# Interface replacements in a minibinder against a Fusobacterium DUF2262 protein

A tyrosine projects from an edge strand of the target, a DUF2262 domain-containing protein from Fusobacterium, and the starting 81-residue minibinder draped a long loop over it. All structures were computed, and each reported effect rests on a model's assessment of the predicted interface, not on measurement.

Target sequence: MEKLEEIHKEILNRNMDILKDFSLLYCLIEKVKDYTTHKLLKLKNDLWLEEDEKEVTKKDFKDRMKFTGFYVFSESANFYFDDSNLFLGHTIEVTVN

Starting binder sequence: QLYNRNFNLSKLEARVAPRSPGWPGGMPPPAEVEDPDALPVQSPYADSEEERLRNILDVRDDPERAKRALRALRRLLRIVQ

The two are predicted to dock like this:
Amino acid sequence: MEKLEEIHKEILNRNMDILKDFSLLYCLIEKVKDYTTHKLLKLKNDLWLEEDEKEVTKKDFKDRMKFTGFYVFSESANFYFDDSNLFLGHTIEVTVN
Amino acid sequence: QLYNRNFNLSKLEARVAPRSPGWPGGMPPPAEVEDPDALPVQSPYADSEEERLRNILDVRDDPERAKRALRALRRLLRIVQ
């Protein structure tokens, strides 16, 4: 029991810089979701509602974006989100240049 | 002006893209990406930050994957500064 706690603390200490980097990634992804919701919510509600589907709120749109990963290039990156059927099974791609 | 702290998000473009078969979540596989030097990072399937951090901390299973993910993340953070 004490040994397991020491191993856990050692992993956390060795990975402190990694934890800071992933905390920044988490914050970045939240901001990317906010931007994307702002840019695509009207498209969803104007052109992508199914016949009996109610309009999607900002909160619902953002909550349905499920981050799946990113590619990083030399001077740009692409973020990918599963759309949770917002756009009938497409991918939401967000490019940063 | 400073409300995004460490991130420059003025050049984001969002689009609805076709789902690529072959990789979970619709990311294009490396073979479909034009740049052979592009670095992919897949998010764990779990949606919680605790599960993502746990997977990162489990370097014992795949230390080379963890190194590549960290390299890619640090490049990403430089791009958005």

That tyrosine was target Y71. The binder's first strand paired with target T91 to T95, its second strand paired with target T68 to V72, and its two helices lay against the region around target F22. Each round modified the current lead, the best design up to that point.

## The strand pairings and flanking residues

Round 1 tested A38I/R52L. Binder loop residue A38 had rested on target Y71 and F73, and R52, in the first helix, on target Y26. So modified, the binder was predicted to bind less readily. The pose shifted, placing I38 on target V72 and L52 on target F67 and T68. Leaving their aromatic partners may have cost more than the new packing returned.

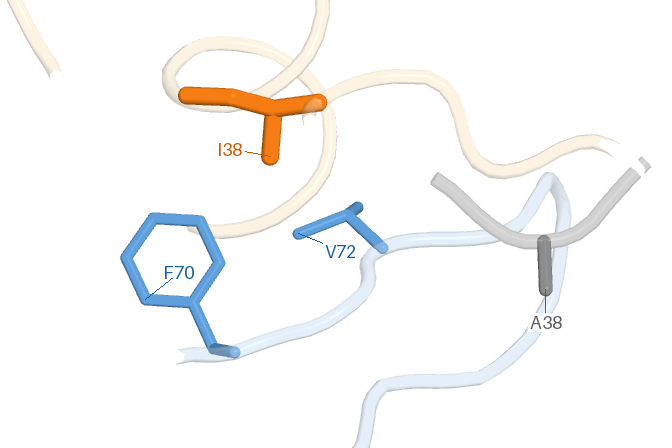
Binder A38I near target F70 and V72, with the old binder laid onto the new pose; in close-ups the old side chain is gray, the new one orange and target residues blue. The close-ups each come from a single predicted structure, whose polar contacts are dashed; the text counts only contacts that most of the models share.

Round 2 introduced A17G/L53H. In the binder's first strand, A17 had shared a backbone hydrogen bond with target T91, while first-helix L53 grazed target L19 and F22. The pair was predicted to make a far looser binder. G17 kept the bond, but H53 found no steady partner and the pose moved. Glycine may have made the strand too flexible, or histidine may have suited the nonpolar surroundings poorly.

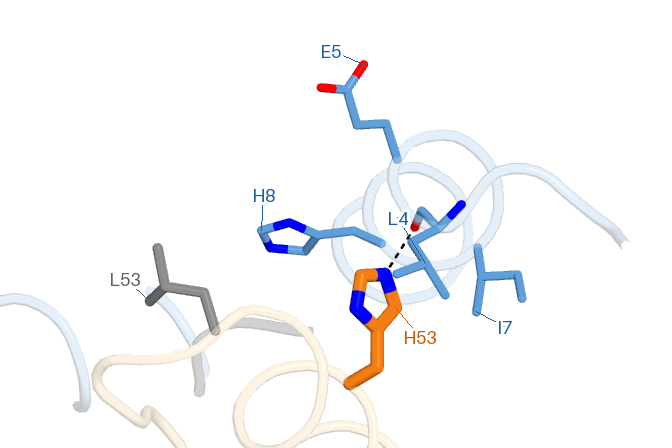
Binder L53H with target L4, E5, I7 and H8, the old binder laid onto the new pose.

Round 3 combined F7K/A17T. Binder loop residue F7 had covered target L24, C27, L28 and K31, and A17 had paired with target T91. In short, the computed result was far worse. In a shifted pose, T17 kept the pairing and also reached target E93, whereas K7 held no lasting contact. Removing an aromatic ring from a largely hydrophobic patch seemed the likelier cause.

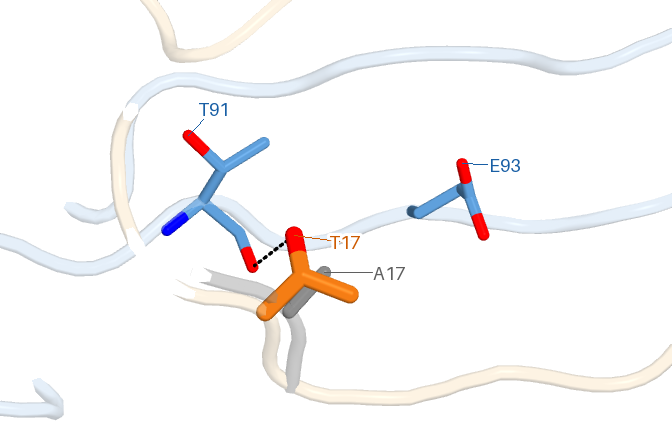
Binder A17T beside target T91 and E93.

Round 4 placed Q42M/S43M in the binder's second strand. Q42 had brushed target T68 and G69, while S43 lay against target F67 and T68, bonding to the latter's backbone. The prediction was an improvement, and this design displaced the starting one as the current lead. M42 remained peripheral, but M43 reached target F22 while keeping F67 and the bond. Binder R52 also gained a salt bridge to target E30. A longer nonpolar side chain plausibly fitted the two phenylalanines better, although neither replacement was tested alone.

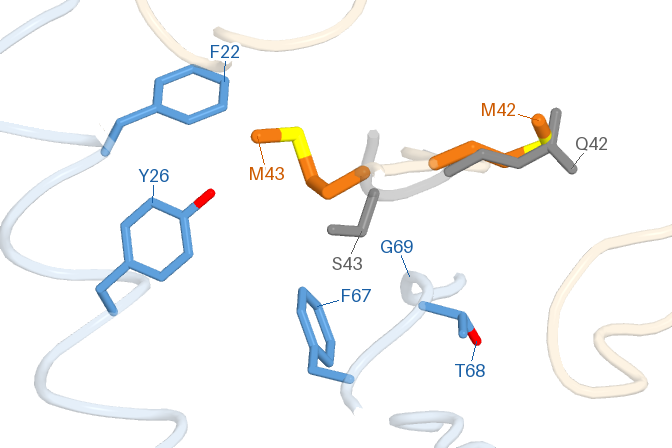
Binder Q42M/S43M with target F22, Y26, F67, T68 and G69.

## The loops and sheet edges

Round 5 made M27L/A38F in the binder's long loop. M27 had spanned target G69, F70, Y71 and Y80, and A38 had adjoined target F73. With these replacements, the binder was expected to engage less readily. L27 retained only target Y71 and Y80, while F38 lay on target Y71 and F73. Branched leucine may have lacked methionine's reach across the sheet.

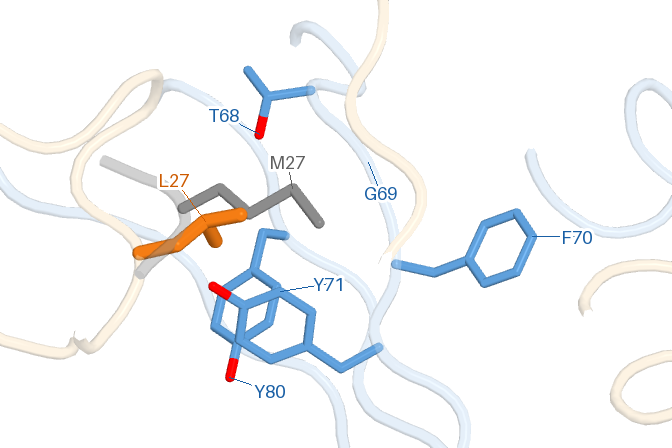
Binder M27L with target T68, G69, F70, Y71 and Y80.

Round 6 examined K11H/A17R at opposite ends of the binder's first strand, where the old residues had formed backbone bonds with target N97 and T91, respectively. Modelled binding was neither tighter nor looser, and the current lead was retained. Both bonds survived, and R17 added a salt bridge to target E93. That glutamate already paired with binder R15, so another positive charge perhaps offered little.

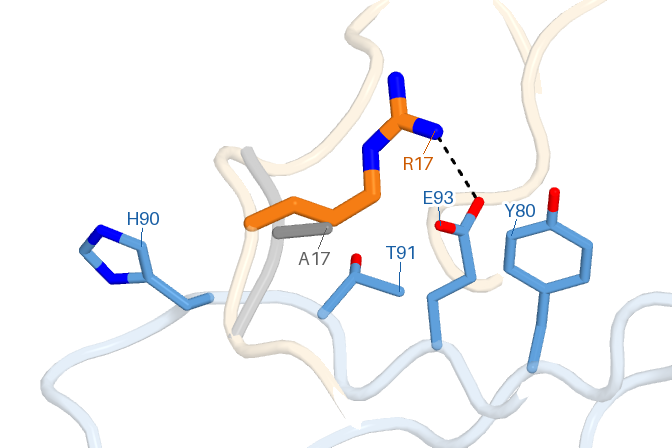
Binder A17R with target Y80, H90, T91 and E93.

Round 7 tested P29A/V41F. Binder loop residue P29 had skimmed target Y71, and second-strand V41 had met target F70 through both side chain and backbone. In a word, the prediction was better, and both replacements joined Q42M/S43M in the current lead. A29 stayed marginal, whereas F41 kept the backbone bond and nestled among target F22, L25, F67 and F70. Filling this hydrophobic pocket between helix and sheet was the likely benefit, though a contribution from P29A could not be excluded.

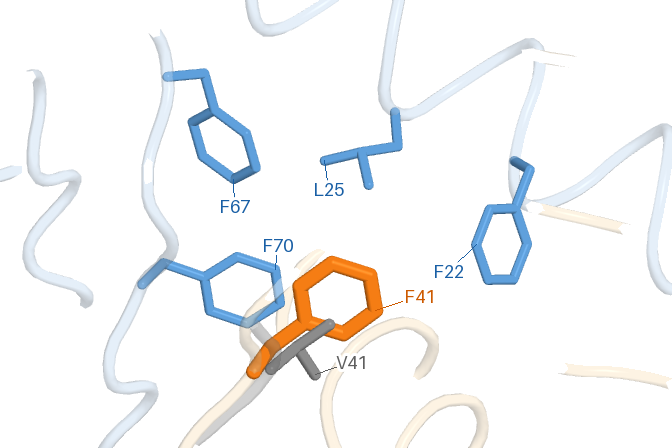
Binder V41F among target F22, L25, F67 and F70.

Round 8 introduced R5Y/A69Q. Near the binder's N terminus, R5 had lightly touched target L24 and K31, while second-helix A69 had no regular partner. The model indicated a regression from the current lead. Y5 settled on target L24 and Q69 remained unengaged, but binder M43 traded target F22 for F67, and binder I56 left target L19. The penalty may have been indirect, since the local contacts did not explain it.

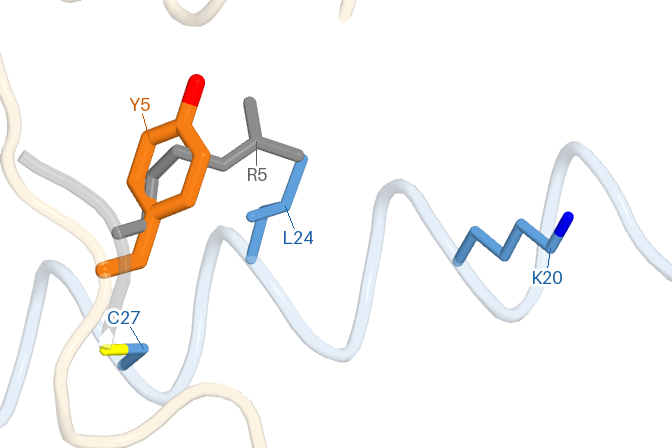
Binder R5Y near target K20, L24 and C27.

Round 9 combined the loop replacements K11L/G26N. Binder K11 had hydrogen-bonded through its backbone to target N97, and G26 likewise to target T91. The resulting binder was predicted to bind much less readily. L11 still touched target N97 but lost the bond. N26 added a hydrogen bond to target D82, yet neighbouring binder G25 lost its own to target T91. The loop may have needed glycine's flexibility, or leucine may have unsettled the end of the strand pairing.

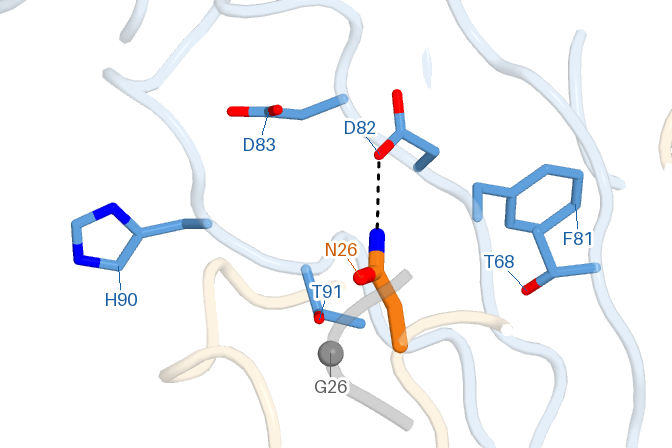
Binder G26N with target T68, F81, D82, D83, H90 and T91.

## The helical face and the region around the second strand

Round 10 examined Q1N/R60L. Binder Q1 had made no persistent contact, and first-helix R60 had leaned on target I18. The pair left computed affinity about the same and was not kept. N1 stayed free, while L60 retained target I18 and added packing and a backbone hydrogen bond with target R14. Leucine probably substituted adequately for arginine's nonpolar stem.

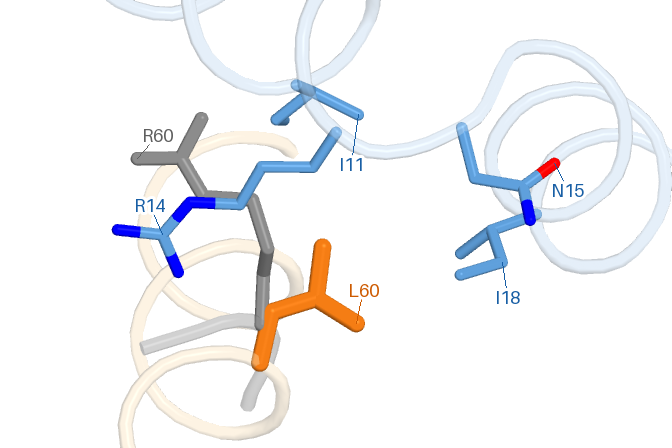
Binder R60L with target I11, R14, N15 and I18.

Round 11 tested N4S/L39I. Binder loop residue N4 had lacked a steady partner, and second-strand L39 had packed against target V72 and paired with its backbone. The predicted effect was best summarized as neutral, so the current lead stood. S4 remained unengaged and I39 preserved both interactions, consistent with a site that accepted either aliphatic shape.

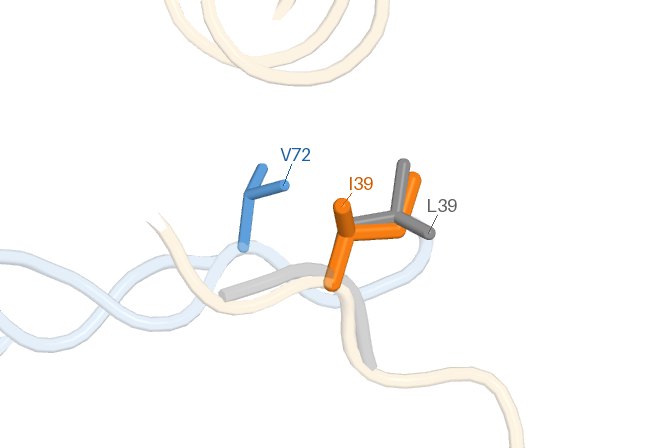
Binder L39I beside target V72.

Round 12 introduced P24L/F41I. Binder loop residue P24 had grazed target T68, and F41 had filled the pocket formed by target F22, L25, F67 and F70. The prediction was a large regression. L24 came to rest on target T68, but I41 reached only target F70, with its backbone bond intact. Like the original valine, isoleucine appeared too short to span the pocket.

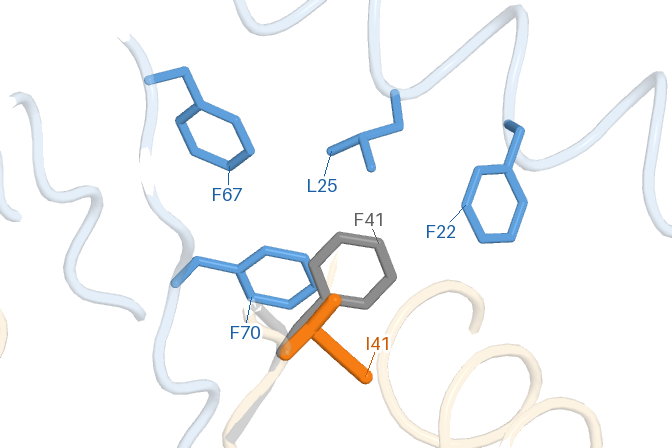
Binder F41I among target F22, L25, F67 and F70.

Round 13 combined G25V/I79N. The backbone of binder G25 had bonded to target T91, and second-helix I79 had lain on target E75 and S76. So altered, the binder was expected to bind far less readily. V25 exchanged the bond for packing on target T68, and N79 disengaged. Valine may have distorted the glycine-rich loop, and asparagine may have released the helix end, but the two effects could not be separated.

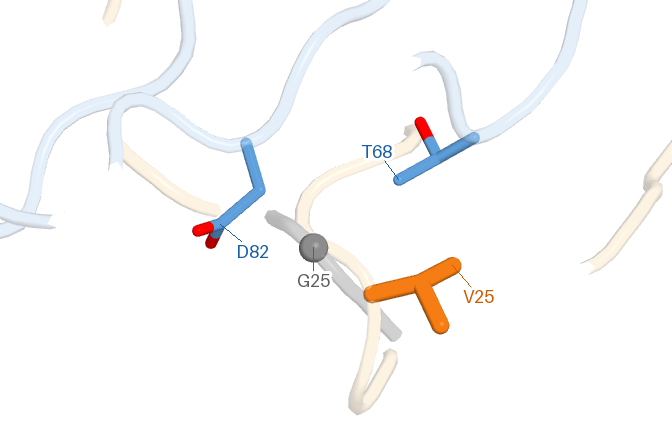
Binder G25V near target T68 and D82.

Round 14 examined F41W/R74W. Binder F41 had occupied the hydrophobic pocket, and second-helix R74 had formed a salt bridge with target D21. Together the tryptophans made a much looser binder in the model. W41 kept target F22, L25 and F70 but lost F67. W74 replaced the salt bridge with a hydrogen bond and spread over target L24, L25 and L28. An oversized ring in the pocket, the lost charge pair or both could have been responsible.

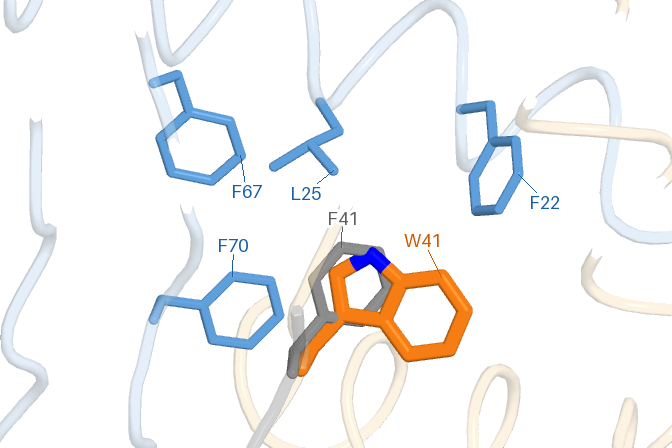
Binder F41W among target F22, L25, F67 and F70.

## The binder helices and the interface rim

Round 15 tested A17G/L76Y. Binder A17 had paired with target T91, and second-helix L76 had sat among target L28, F70 and F79. Put briefly, the computed outcome was far worse. G17 kept its bond, but Y76 lay instead against target E75, S76 and N97, hydrogen-bonding to the backbone of the last. The larger, more polar tyrosine probably did not fit leucine's site, although A17G had also featured in round 2's large decline.

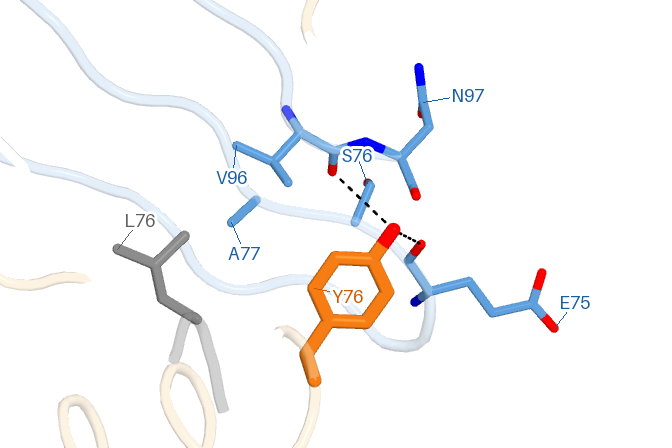
Binder L76Y with target E75, S76, A77, V96 and N97, the old binder laid onto the new pose.

Round 16 introduced D35F/V59T. Binder loop residue D35 had touched target F73, and first-helix V59 had touched target F22. The design was predicted to fall well behind the current lead. F35 stayed on target F73, whereas T59 lost steady contact and binder I56 left target L19 and Y26. A hydroxyl on this nonpolar face may have disturbed the helix packing, though D35F could have shared responsibility.

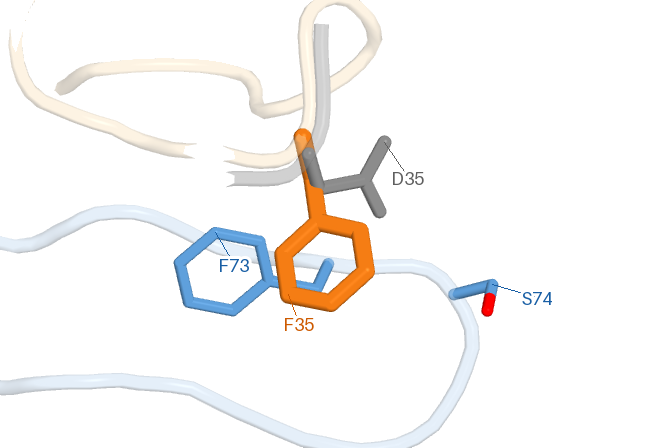
Binder D35F beside target F73 and S74.

Round 17 combined K11R/R75M. Binder K11 had packed against target N97 and bonded to its backbone, and second-helix R75 had rested on target V72. The binder was predicted to bind much as before, and the pair was not adopted. R11 kept only the backbone bond, and M75 still met target V72, suggesting that the charge at binder position 75 mattered little.

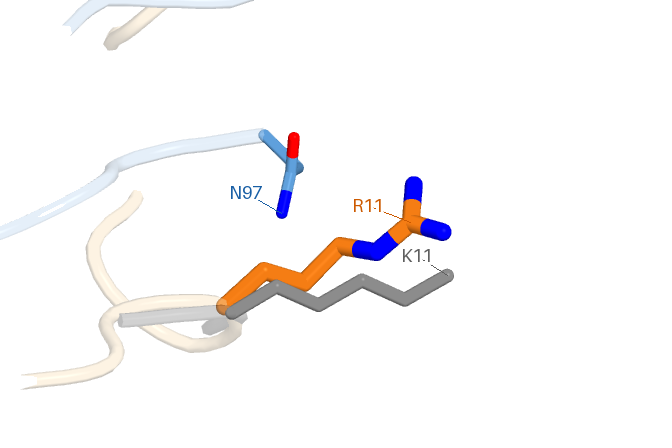
Binder K11R beside target N97.

Round 18 examined P28N/L73V. Binder loop residue P28 had lain on target Y71 and Y80, with a backbone hydrogen bond to the former, and second-helix L73 had covered target D21, F22 and L25. The pair was predicted to loosen binding. N28 held no steady contact, and V73 exchanged target F22 for F70. Losing proline's fit against the tyrosines and shortening the helix side chain were both plausible causes.

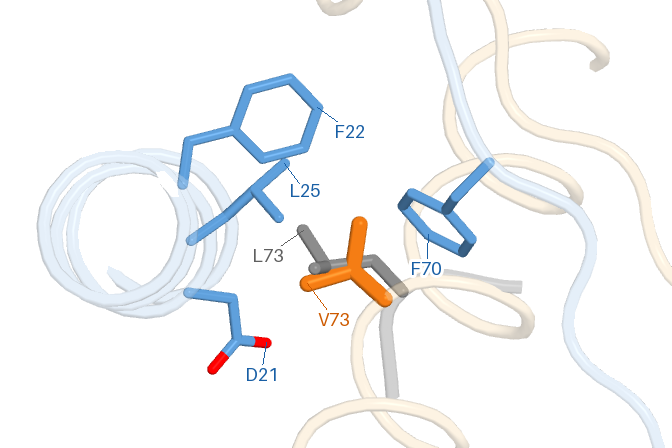
Binder L73V with target D21, F22, L25 and F70.

## The assembled interface

The best design was the lead from round 7, carrying P29A/V41F/Q42M/S43M. It was predicted to bind better than the starting design, and its interface was modelled with confidence.

Final binder sequence: QLYNRNFNLSKLEARVAPRSPGWPGGMPAPAEVEDPDALPFMMPYADSEEERLRNILDVRDDPERAKRALRALRRLLRIVQ

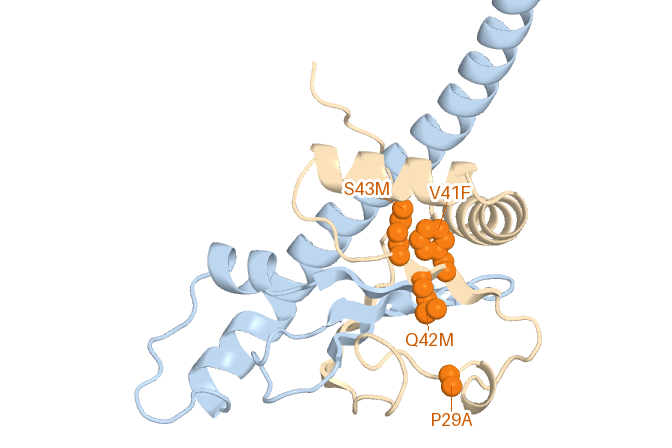
The final complex, with the target pale blue, the binder pale orange and the side chains of P29A/V41F/Q42M/S43M as orange spheres.

The predictions favored backbone pairing along both edges of the target's sheet, combined with nonpolar packing around target F22, L25, F67 and F70. Because replacements came in pairs, preferences at single positions remained inferences. The best designs had phenylalanine at binder position 41 and methionine at 43. They also retained the binder's aromatic F7, aliphatic V59, L73, L76 and I79, and R74 opposite target D21. In the long loop, they kept glycines at 25 and 26, with M27 and P28 against target Y71 and Y80.

The model tolerated binder H11 or R11, R17, I39, L60 and M75 without rewarding them. It disfavored designs with a smaller or larger residue at binder position 41, polar residues in place of hydrophobic contacts, side chains added to the loop glycines, or glycine at position 17 of the first strand.